Nanobody variants against the chi subunit of DNA polymerase III

The target is the DNA polymerase III chi subunit from Burkholderiaceae.

Target sequence: MTRIDFHTHVGIDAQRLNYACRLARKVYAAGETLCVIADDDLLRAFDAQLWTFSALDFIPHCRAEDAHATATPIILGAHGVDASAQQILLNLGTEIPPDFVRFTRLLEVVGAEEAQLHAARARYRFYRDRGYPIHMYQYSA

Starting nanobody, numbered sequentially along the chain: QLQLVESGGGLVQAGGSMRLSCAASRNIPILVAGWHRQAPGKQRELVAKIDSSRTRFADSVKGRFTISRDNTKNTVYLQMNSLKVEDTAVYYCAAVFAGMRRTYWGQGTQVTVSS

Backbone model:
Amino acid sequence: MTRIDFHTHVGIDAQRLNYACRLARKVYAAGETLCVIADDDLLRAFDAQLWTFSALDFIPHCRAEDAHATATPIILGAHGVDASAQQILLNLGTEIPPDFVRFTRLLEVVGAEEAQLHAARARYRFYRDRGYPIHMYQYSA
Amino acid sequence: QLQLVESGGGLVQAGGSMRLSCAASRNIPILVAGWHRQAPGKQRELVAKIDSSRTRFADSVKGRFTISRDNTKNTVYLQMNSLKVEDTAVYYCAAVFAGMRRTYWGQGTQVTVSS
């Protein structure tokens, strides 16, 4: 059953994207695989930030449509992308990922804005009411 | 055993050009590759990197260096133009391969720019 990890109050968008880059690096360093989903504008911003996140670290990633996607440990996609090869899903959006149950872990990265927190509370209730295991991590700097 | 083999270094006059090559010893797709350099007494620094869609360059080489790849030869190239004495360093290629979870490094090739 998918484990849900909520990382909440993760600052403004730049801090949230930086936090997500740190999670992606941690997943990669652990030898695991990741799919990141967001609306297209936010996904482009995350992609650009991950490309420049560390000057010395190569963190291989690509769009789900790229020719090397099946061999790439981190893929970036819009909602509903085929990510059956990836173990972990990272949600930067405000909606329930449609196929999250196929993943061993779902990482919810939620900013500090009230609109994001409100949408995240609705997702939290959705997972809780269906009996998913939930772990909460409130960002504190 | 997978190795990165660098070639193309040597001595060149300031204002000249040089091309470095970095070939993988096996035909495994490269996900991301790049070049770093280390001058005497300095820290290793990124020069350029490339993946399937993008490149990034150090500010000190922008407009003078280009990076490219030939996937049929599993090779990455660094074209260095308008070379300056401060470009003198040992240049190291680096790559991450499909299915591998570490960065592979070449042995280093000396580039010396004389005035």
């Amino acid at each position: 059953m998918t484990r849900i990890d909520f990382h909440t109050h993760v600052g403004i968008d730049a801090q949230r994207l930086n936090y997500a880059c740190r999670l992606a690096r941690k997943v990669y360093a652990a030898g695991e695989t990741l799919c990141v989903i967001a609306d297209d504008d936010l996904l482009r911003a995350f992609d650009a930030q991950l490309w420049t996140f560390s000057a010395l670290d190569f963190i291989p990633h690509c769009r789900a449509e790229d020719a090397h996607a099946t061999a790439t440990p981190i893929i970036l996609g819009a909602h509903g992308v085929d990510a059956s090869a990836q173990q972990i899903l990272l949600n930067l959006g405000t909606e329930i990922p449609p196929d999250f149950v196929r993943f061993t872990r779902l990482l919810e990265v939620v900013g500090a804005e009230e609109a994001q927190l409100h949408a995240a509370r609705a997702r939290y209730r959705f997972y809780r009411d269906r009996g998913y295991p939930i772990h909460m991590y409130q960002y504190s700097a | 055993q997978l190795q990165l083999v660098e070639s193309g270094g040597g001595l060149v006059q300031a204002g000249g050009s040089m091309r470095l090559s970095c070939a993988a010893s096996r035909n495994i797709p490269i996900l991301v590759a790049g070049w770093h350099r280390q001058a005497p007494g300095k820290q290793r620094e990124l020069v350029a990197k490339i993946d399937s869609s993008r490149t990034r360059f150090a500010d000190s080489v922008k407009g003078r260096f280009t990076i490219s790849r030939d996937n049929t030869k599993n090779t990455v190239y660094l074209q260095m133009n308008s070379l300056k004495v401060e470009d003198t360093a040992v240049y190291y290629c680096a790559a991450v391969f499909a299915g591998m979870r570490r960065t592979y490094w070449g042995q280093g090739t000396q580039v010396t720019v004389s005035s």

All structures and binding effects here are computed rather than measured, and they may be mistaken.

Step 1. When V96F is introduced into the starting nanobody, predicted binding declines. V96, in CDR3, lies against target F58 and P60. The phenylalanine keeps P60 but trades F58 for target Y28, and binder L31 loses its contact with P60. New contacts from binder S52 to target D66 and from binder T103 to target F58 do not make up the difference, which suggests that the ring is too bulky here. The start remains the working design.

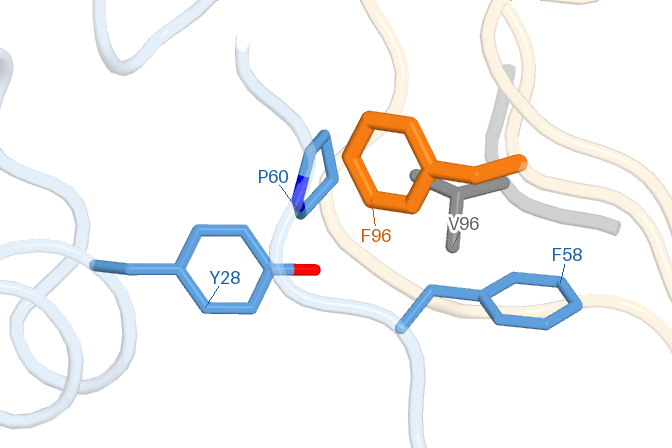
V96F beside target Y28, F58 and P60, with the old side chain in gray, the new one in orange and target residues in blue. Throughout, dashed lines are the polar contacts of just the one model drawn; the text goes by what most predictions agree on, which may be fewer bonds.

Step 2. With P29I+G34N+S52R+R101D, affinity is expected to fall sharply. In the working design, CDR1 residue P29 rests on target H68, while CDR3 residue R101 meets target Y28 and G31 and hydrogen-bonds to the backbone of G31 and E32. Binder G34 and S52 only graze the target. The variant cannot be placed reliably. An aspartate might be repelled near target E32, but no single mutation can be blamed.

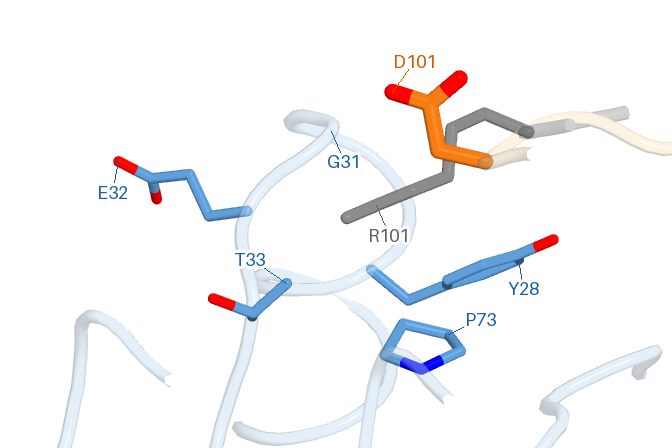
R101D, with target Y28, G31, E32, T33 and P73.

Step 3. The prediction is that V32W weakens binding. V32, in CDR1, sits among target W51, F58 and P60. Tryptophan reaches target I59 and H61 but gives up W51. Binder L31 also comes off target P60, and binder R54 loses its hydrogen bond to target H61. The large indole appears to unsettle its neighbors in a space that valine already fills well.

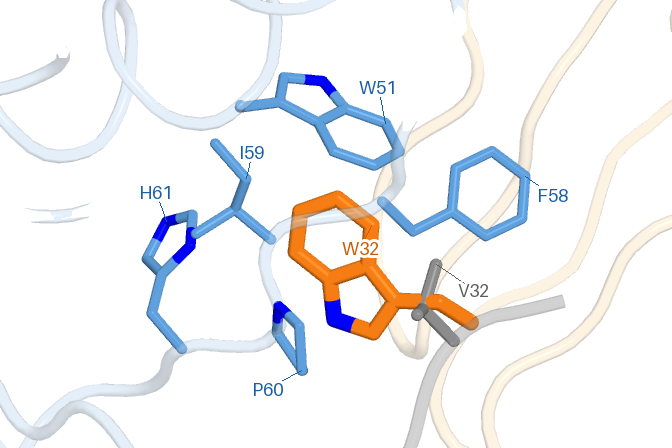
V32W, with target W51, F58, I59, P60 and H61.

Step 4. Should L31F be adopted, the target is predicted to be held more weakly. The CDR1 leucine touches target P60 and H68, whereas phenylalanine leaves both for target A71. Hydrogen bonds appear from binder S52 to target D66 and from binder R101 to the backbone of target Y28, but they seem to be worth less than the leucine's fit.

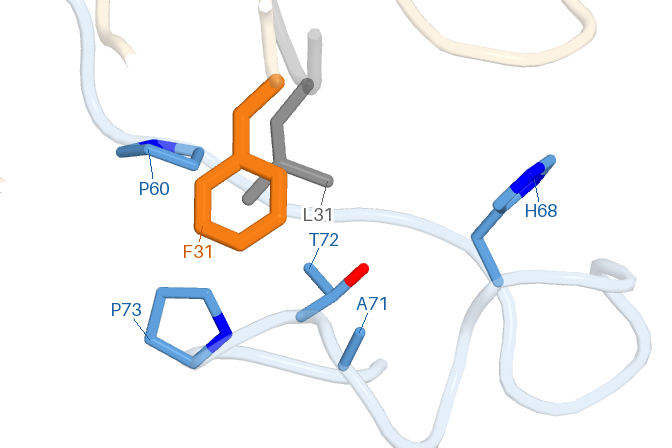
L31F, with target P60, H68, A71, T72 and P73.

Step 5. Versus the working design, the S52G+R54A+R56I+R101N variant is predicted to be much the weaker binder. In CDR2, R54 forms a salt bridge with target D47, hydrogen-bonds to target H61 and leans on target W51, while binder R56 covers target W51 and T52. Both arginines go, along with the one at position 101, and no dependable binding mode emerges. Losing the salt bridge is a plausible cost, though it is not tested alone.

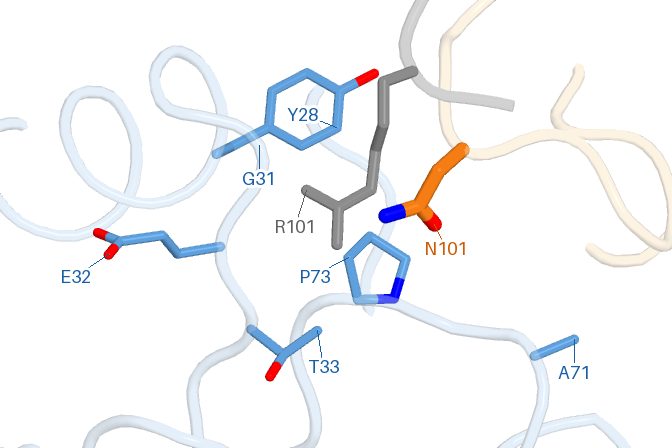
R101N, with target Y28, G31, E32, T33, A71 and P73.

Step 6. Relative to the working design, R101L is predicted to bind better. Leucine gives up the arginine's contact with target Y28 and its hydrogen bonds to the backbone of target G31 and E32. It stays against G31 and picks up target P73, while binder R56 gains a hydrogen bond to the backbone of target T52. Nonpolar contact with the proline ring may be worth more than hydrogen bonds that water can also supply. R101L enters the working design.

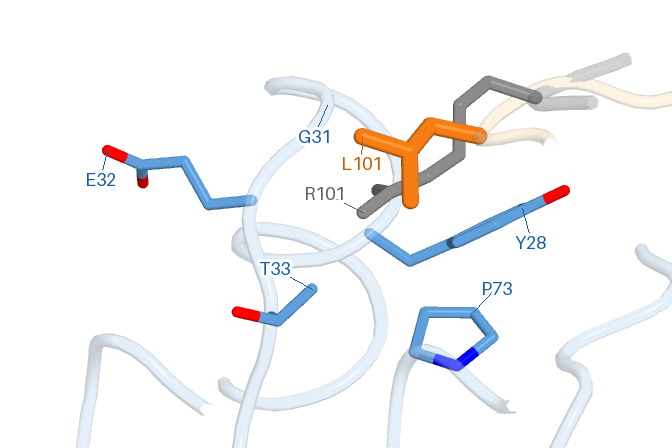
R101L, with target Y28, G31, E32, T33 and P73.

Step 7. When L101H is introduced, predicted binding holds about steady. Histidine keeps the contacts with target G31 and P73, and restores both the contact with target Y28 and a hydrogen bond to the backbone of target E32. Leucine and histidine share the P73 contact that arginine lacks, so reaching that ring may matter more than being strictly nonpolar. The working design keeps L101.

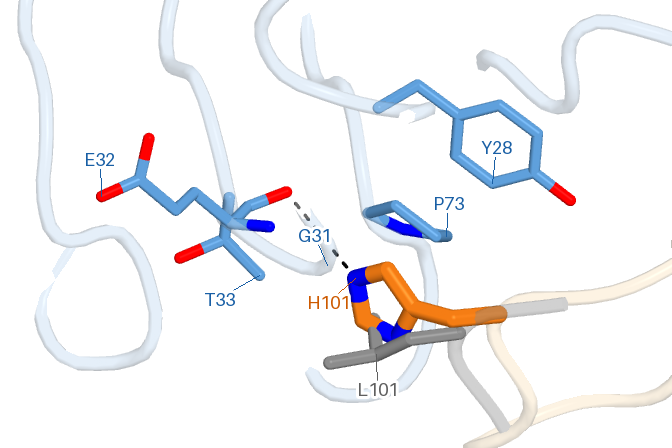
L101H, with target Y28, G31, E32, T33 and P73.

Step 8. With K49Y, affinity is expected to drop steeply. K49, in CDR2, lies along target W51 and F58 and donates a hydrogen bond to the W51 backbone. The tyrosine variant has no trustworthy placement, so its contacts are unknown. A rigid ring probably cannot reproduce lysine's combination of a slim, flexible stem and a terminal amine. Because this mutation comes alone, the loss can be assigned to position 49.

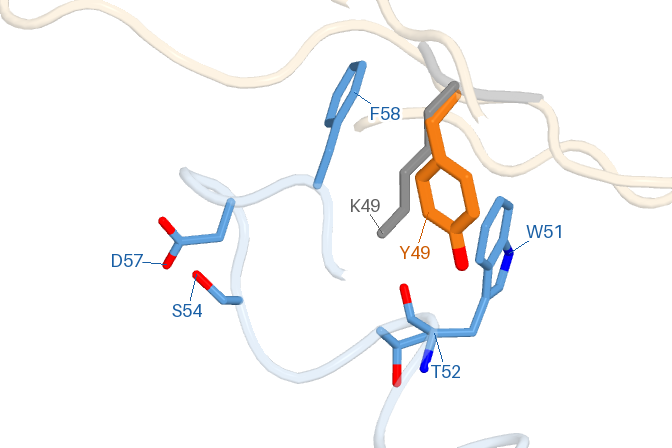
K49Y laid onto the earlier design's pose, with target W51, T52, S54, D57 and F58.

Step 9. The prediction is that V32I+G34S+D51G+G99A greatly weakens binding. Beforehand, binder V32 and D51 both touch target W51, binder G34 skims target F58, and G99 in CDR3 makes a backbone-to-backbone hydrogen bond with target A71. Afterward, the arrangement of the complex is uncertain. Crowding near F58, lost cover on W51 or a less flexible CDR3 could each contribute.

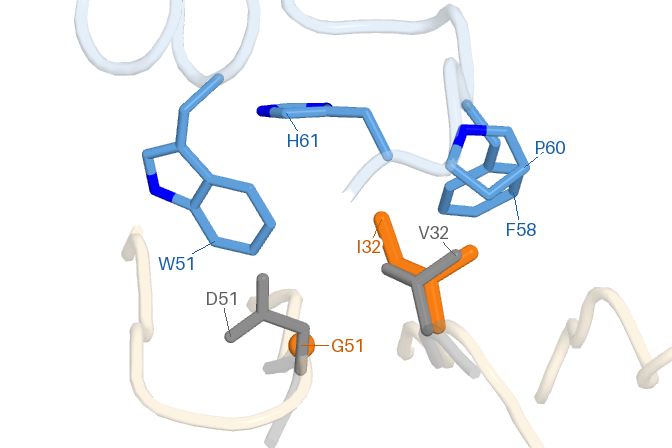
V32I+D51G, with target W51, F58, P60 and H61.

Step 10. Should I50V+S52V+R54K+R56G be adopted, the target is predicted to be held far more weakly. All of these lie in CDR2, where I50 and S52 make only marginal contact and the arginines both lie against target W51. Lysine could in principle keep the salt bridge to target D47, but glycine leaves no side chain to cover target W51 and T52. The variant finds no convincing orientation, so the cause stays open.

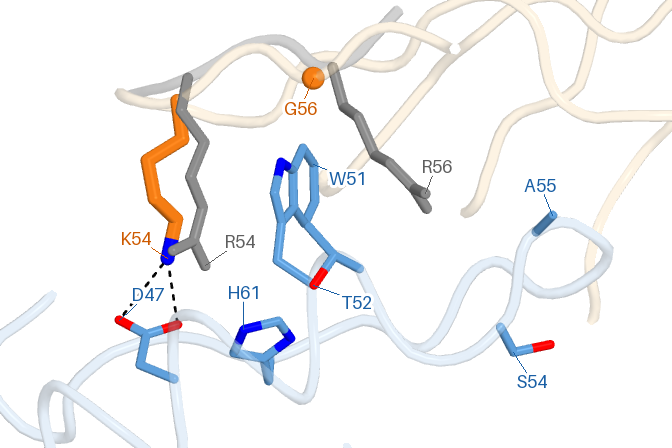
R54K+R56G, with target D47, W51, T52, S54, A55 and H61.

Step 11. Versus the working design, the A98Y variant is modelled as a far weaker binder. A98, in CDR3, only brushes target A71, and tyrosine makes fuller contact with it. In CDR1, however, L31 loses target H68 and V32 loses target P60. The added bulk seems to gain a peripheral contact at the price of shifting CDR1 off more useful ones.

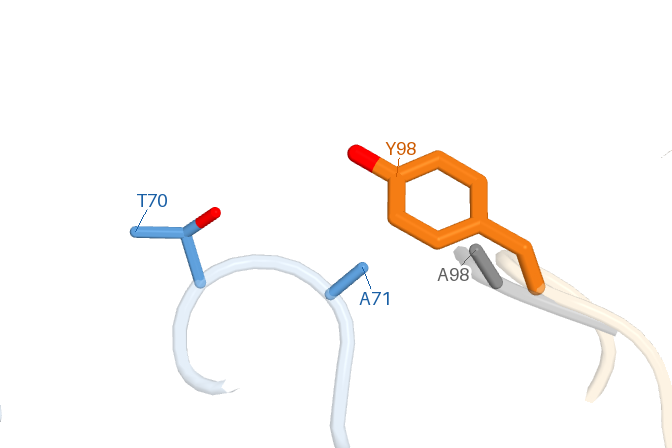
A98Y, with target T70 and A71.

Step 12. Relative to the working design, L31T+A33M+K49Y+T103F is predicted to bind far worse. Binder L31 contacts target P60, H68 and T72 before it is shortened, and binder A33 and T103 sit at the fringe of target F58 before they are enlarged. No reliable complex is obtained. K49Y is highly damaging by itself in step 8, so this result says little about the other mutations.

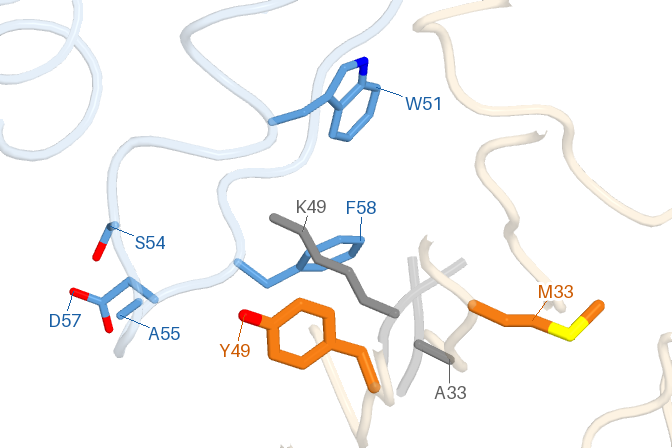
A33M+K49Y, with target W51, S54, A55, D57 and F58.

Step 13. When R56L is introduced, predicted binding improves. Leucine keeps this CDR2 position against target W51 and T52, although the hydrogen bond to the T52 backbone goes. Binder K49 gains a hydrogen bond to the backbone of target D57, and the backbone of binder T55 gains one to W51. The arginine's useful part may be its hydrocarbon stem, which leucine replaces while letting the loop settle. The working design now carries R56L+R101L.

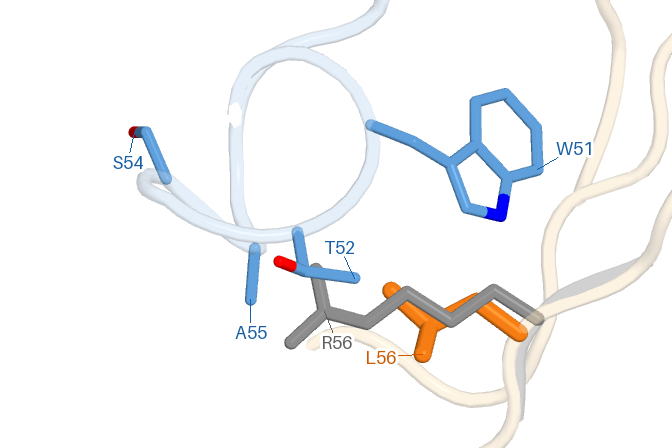
R56L, with target W51, T52, S54 and A55.

Step 14. With M100L, affinity is expected to decrease. M100, in CDR3, has only a glancing contact with target P73, and leucine makes no consistent contact at all. Farther away, framework residue H36 loses its contact with target L56, and binder K49 loses its bond to the backbone of target D57. A small shift of the whole binder is possible, but the local contacts do not explain the result.

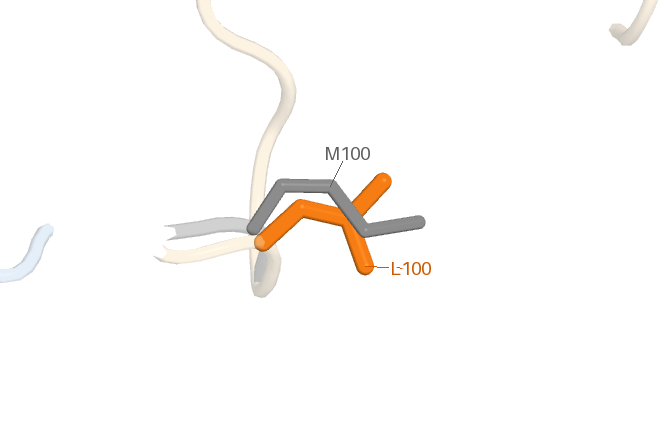
M100L, with no target residue close enough to be drawn.

Step 15. The prediction is that L101P weakens binding. Proline makes a backbone hydrogen bond to target Y28 but abandons the leucine's contacts with target G31 and P73. Binder L31, V32 and K49 also lose their links to target T72, P60 and D57, respectively. This fits the idea that position 101 needs to reach P73, and proline's constrained backbone may also reshape CDR3.

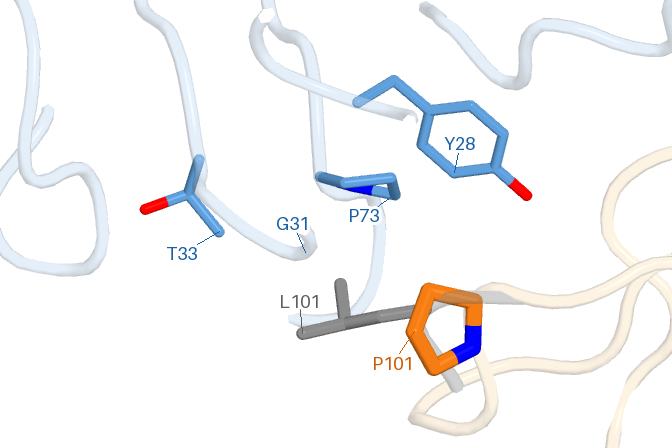
L101P, with target Y28, G31, T33 and P73.

Step 16. Should P29L+D51M+V96S+M100L be adopted, the target is predicted to be held more tightly. In CDR2, D51 touches only target W51, whereas methionine spans target W51, P60 and H61. Binder positions 29, 96 and 100 keep much the same contacts, while binder L31 loses target H68 and binder R54 loses its hydrogen bond to H61. Replacing a charge with a flexible nonpolar chain beside these rings is an appealing explanation, but D51M is not isolated, and M100L is unfavorable alone in step 14. All four mutations pass into the working design.

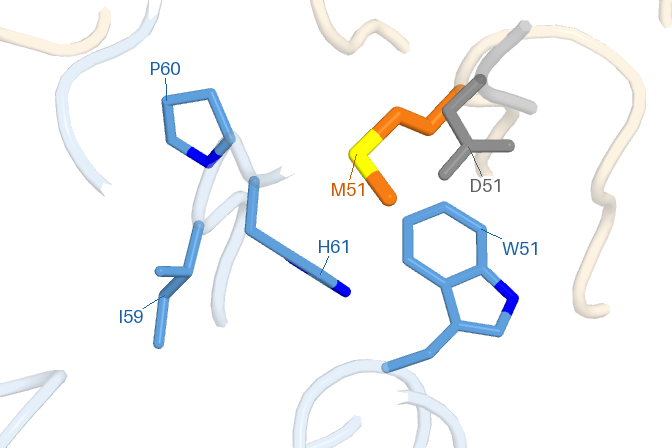
D51M, with target W51, I59, P60 and H61.

Step 17. Versus the working design, the S96F variant is predicted to be a much weaker binder. Serine rests against target P60, and phenylalanine adds target Y28, as in step 1. In exchange, binder G99 loses its backbone pairing with target A71, binder L101 leaves target P73, and binder H36 loses a hydrogen bond to the backbone of target L56. Phenylalanine ranks below both valine and serine here, which points to a limit on size.

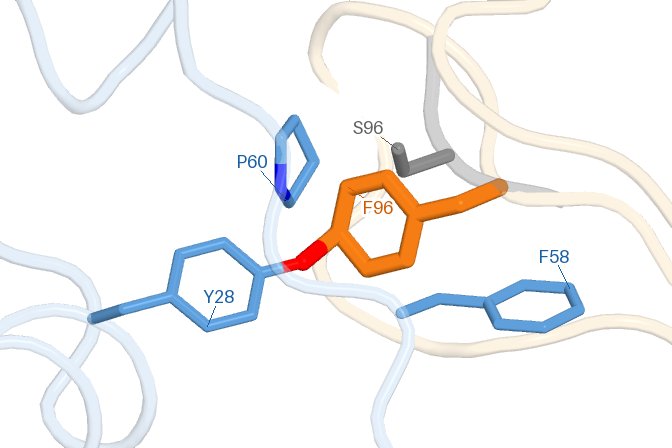
S96F, with target Y28, F58 and P60.

Step 18. Relative to the working design, L29T is expected to bind about the same. Threonine lies against target H68, just as leucine and the original proline do. This CDR1 contact therefore seems not to need a large nonpolar side chain. The working design keeps L29.

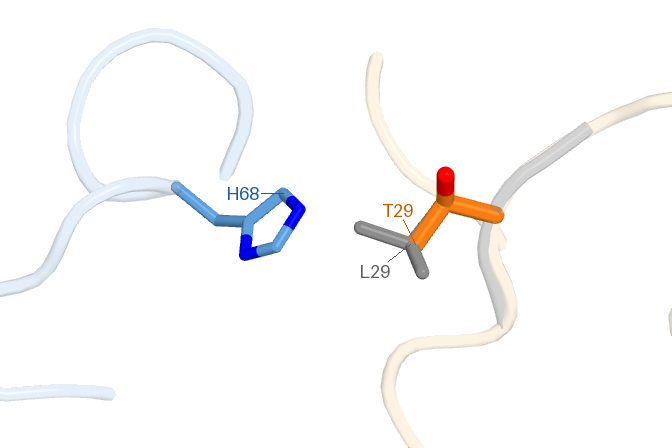
L29T, with target H68.

The best design overall is the one from step 16, which differs from the start by P29L+D51M+R56L+V96S+M100L+R101L. It is predicted to bind far better than the start, and its interface is modelled with confidence.

Final sequence: QLQLVESGGGLVQAGGSMRLSCAASRNILILVAGWHRQAPGKQRELVAKIMSSRTLFADSVKGRFTISRDNTKNTVYLQMNSLKVEDTAVYYCAASFAGLLRTYWGQGTQVTVSS

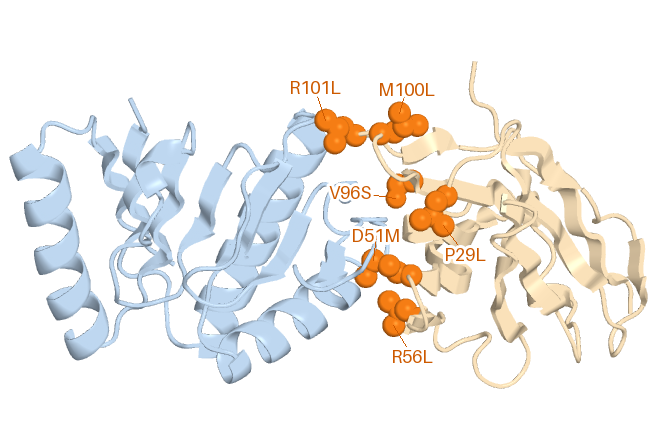
The whole final complex, with the target in pale blue, the binder in pale orange and the side chains that differ from the start as orange spheres.

The predictions favor a binder that covers target W51, F58 and P60 with compact or flexible, mostly nonpolar side chains. On the binder, that means valine at 32, leucine at 56 and probably methionine at 51, though the methionine is supported only as part of a group. Lysine at 49 appears central: in the final design it lies against target W51 and F58 and hydrogen-bonds to the backbone of target W51, S54 and D57. Binder R54 supplies the salt bridge to target D47, and binder H36 meets target L56 and F58, but neither is tested alone.

Around that core, the predictions favor leucine at binder position 31, a small residue such as serine or valine at 96, and leucine or histidine at 101 to reach target P73. Binder G99 pairs with the backbone of target A71, and position 29 accepts leucine or threonine. They disfavor proline at 101 and the large aromatics tried at 31, 32, 49, 96 and 98. Wherever those aromatic variants can be placed, the ring gains a contact of its own while existing ones are lost, so added bulk is best judged by its effect on the whole interface.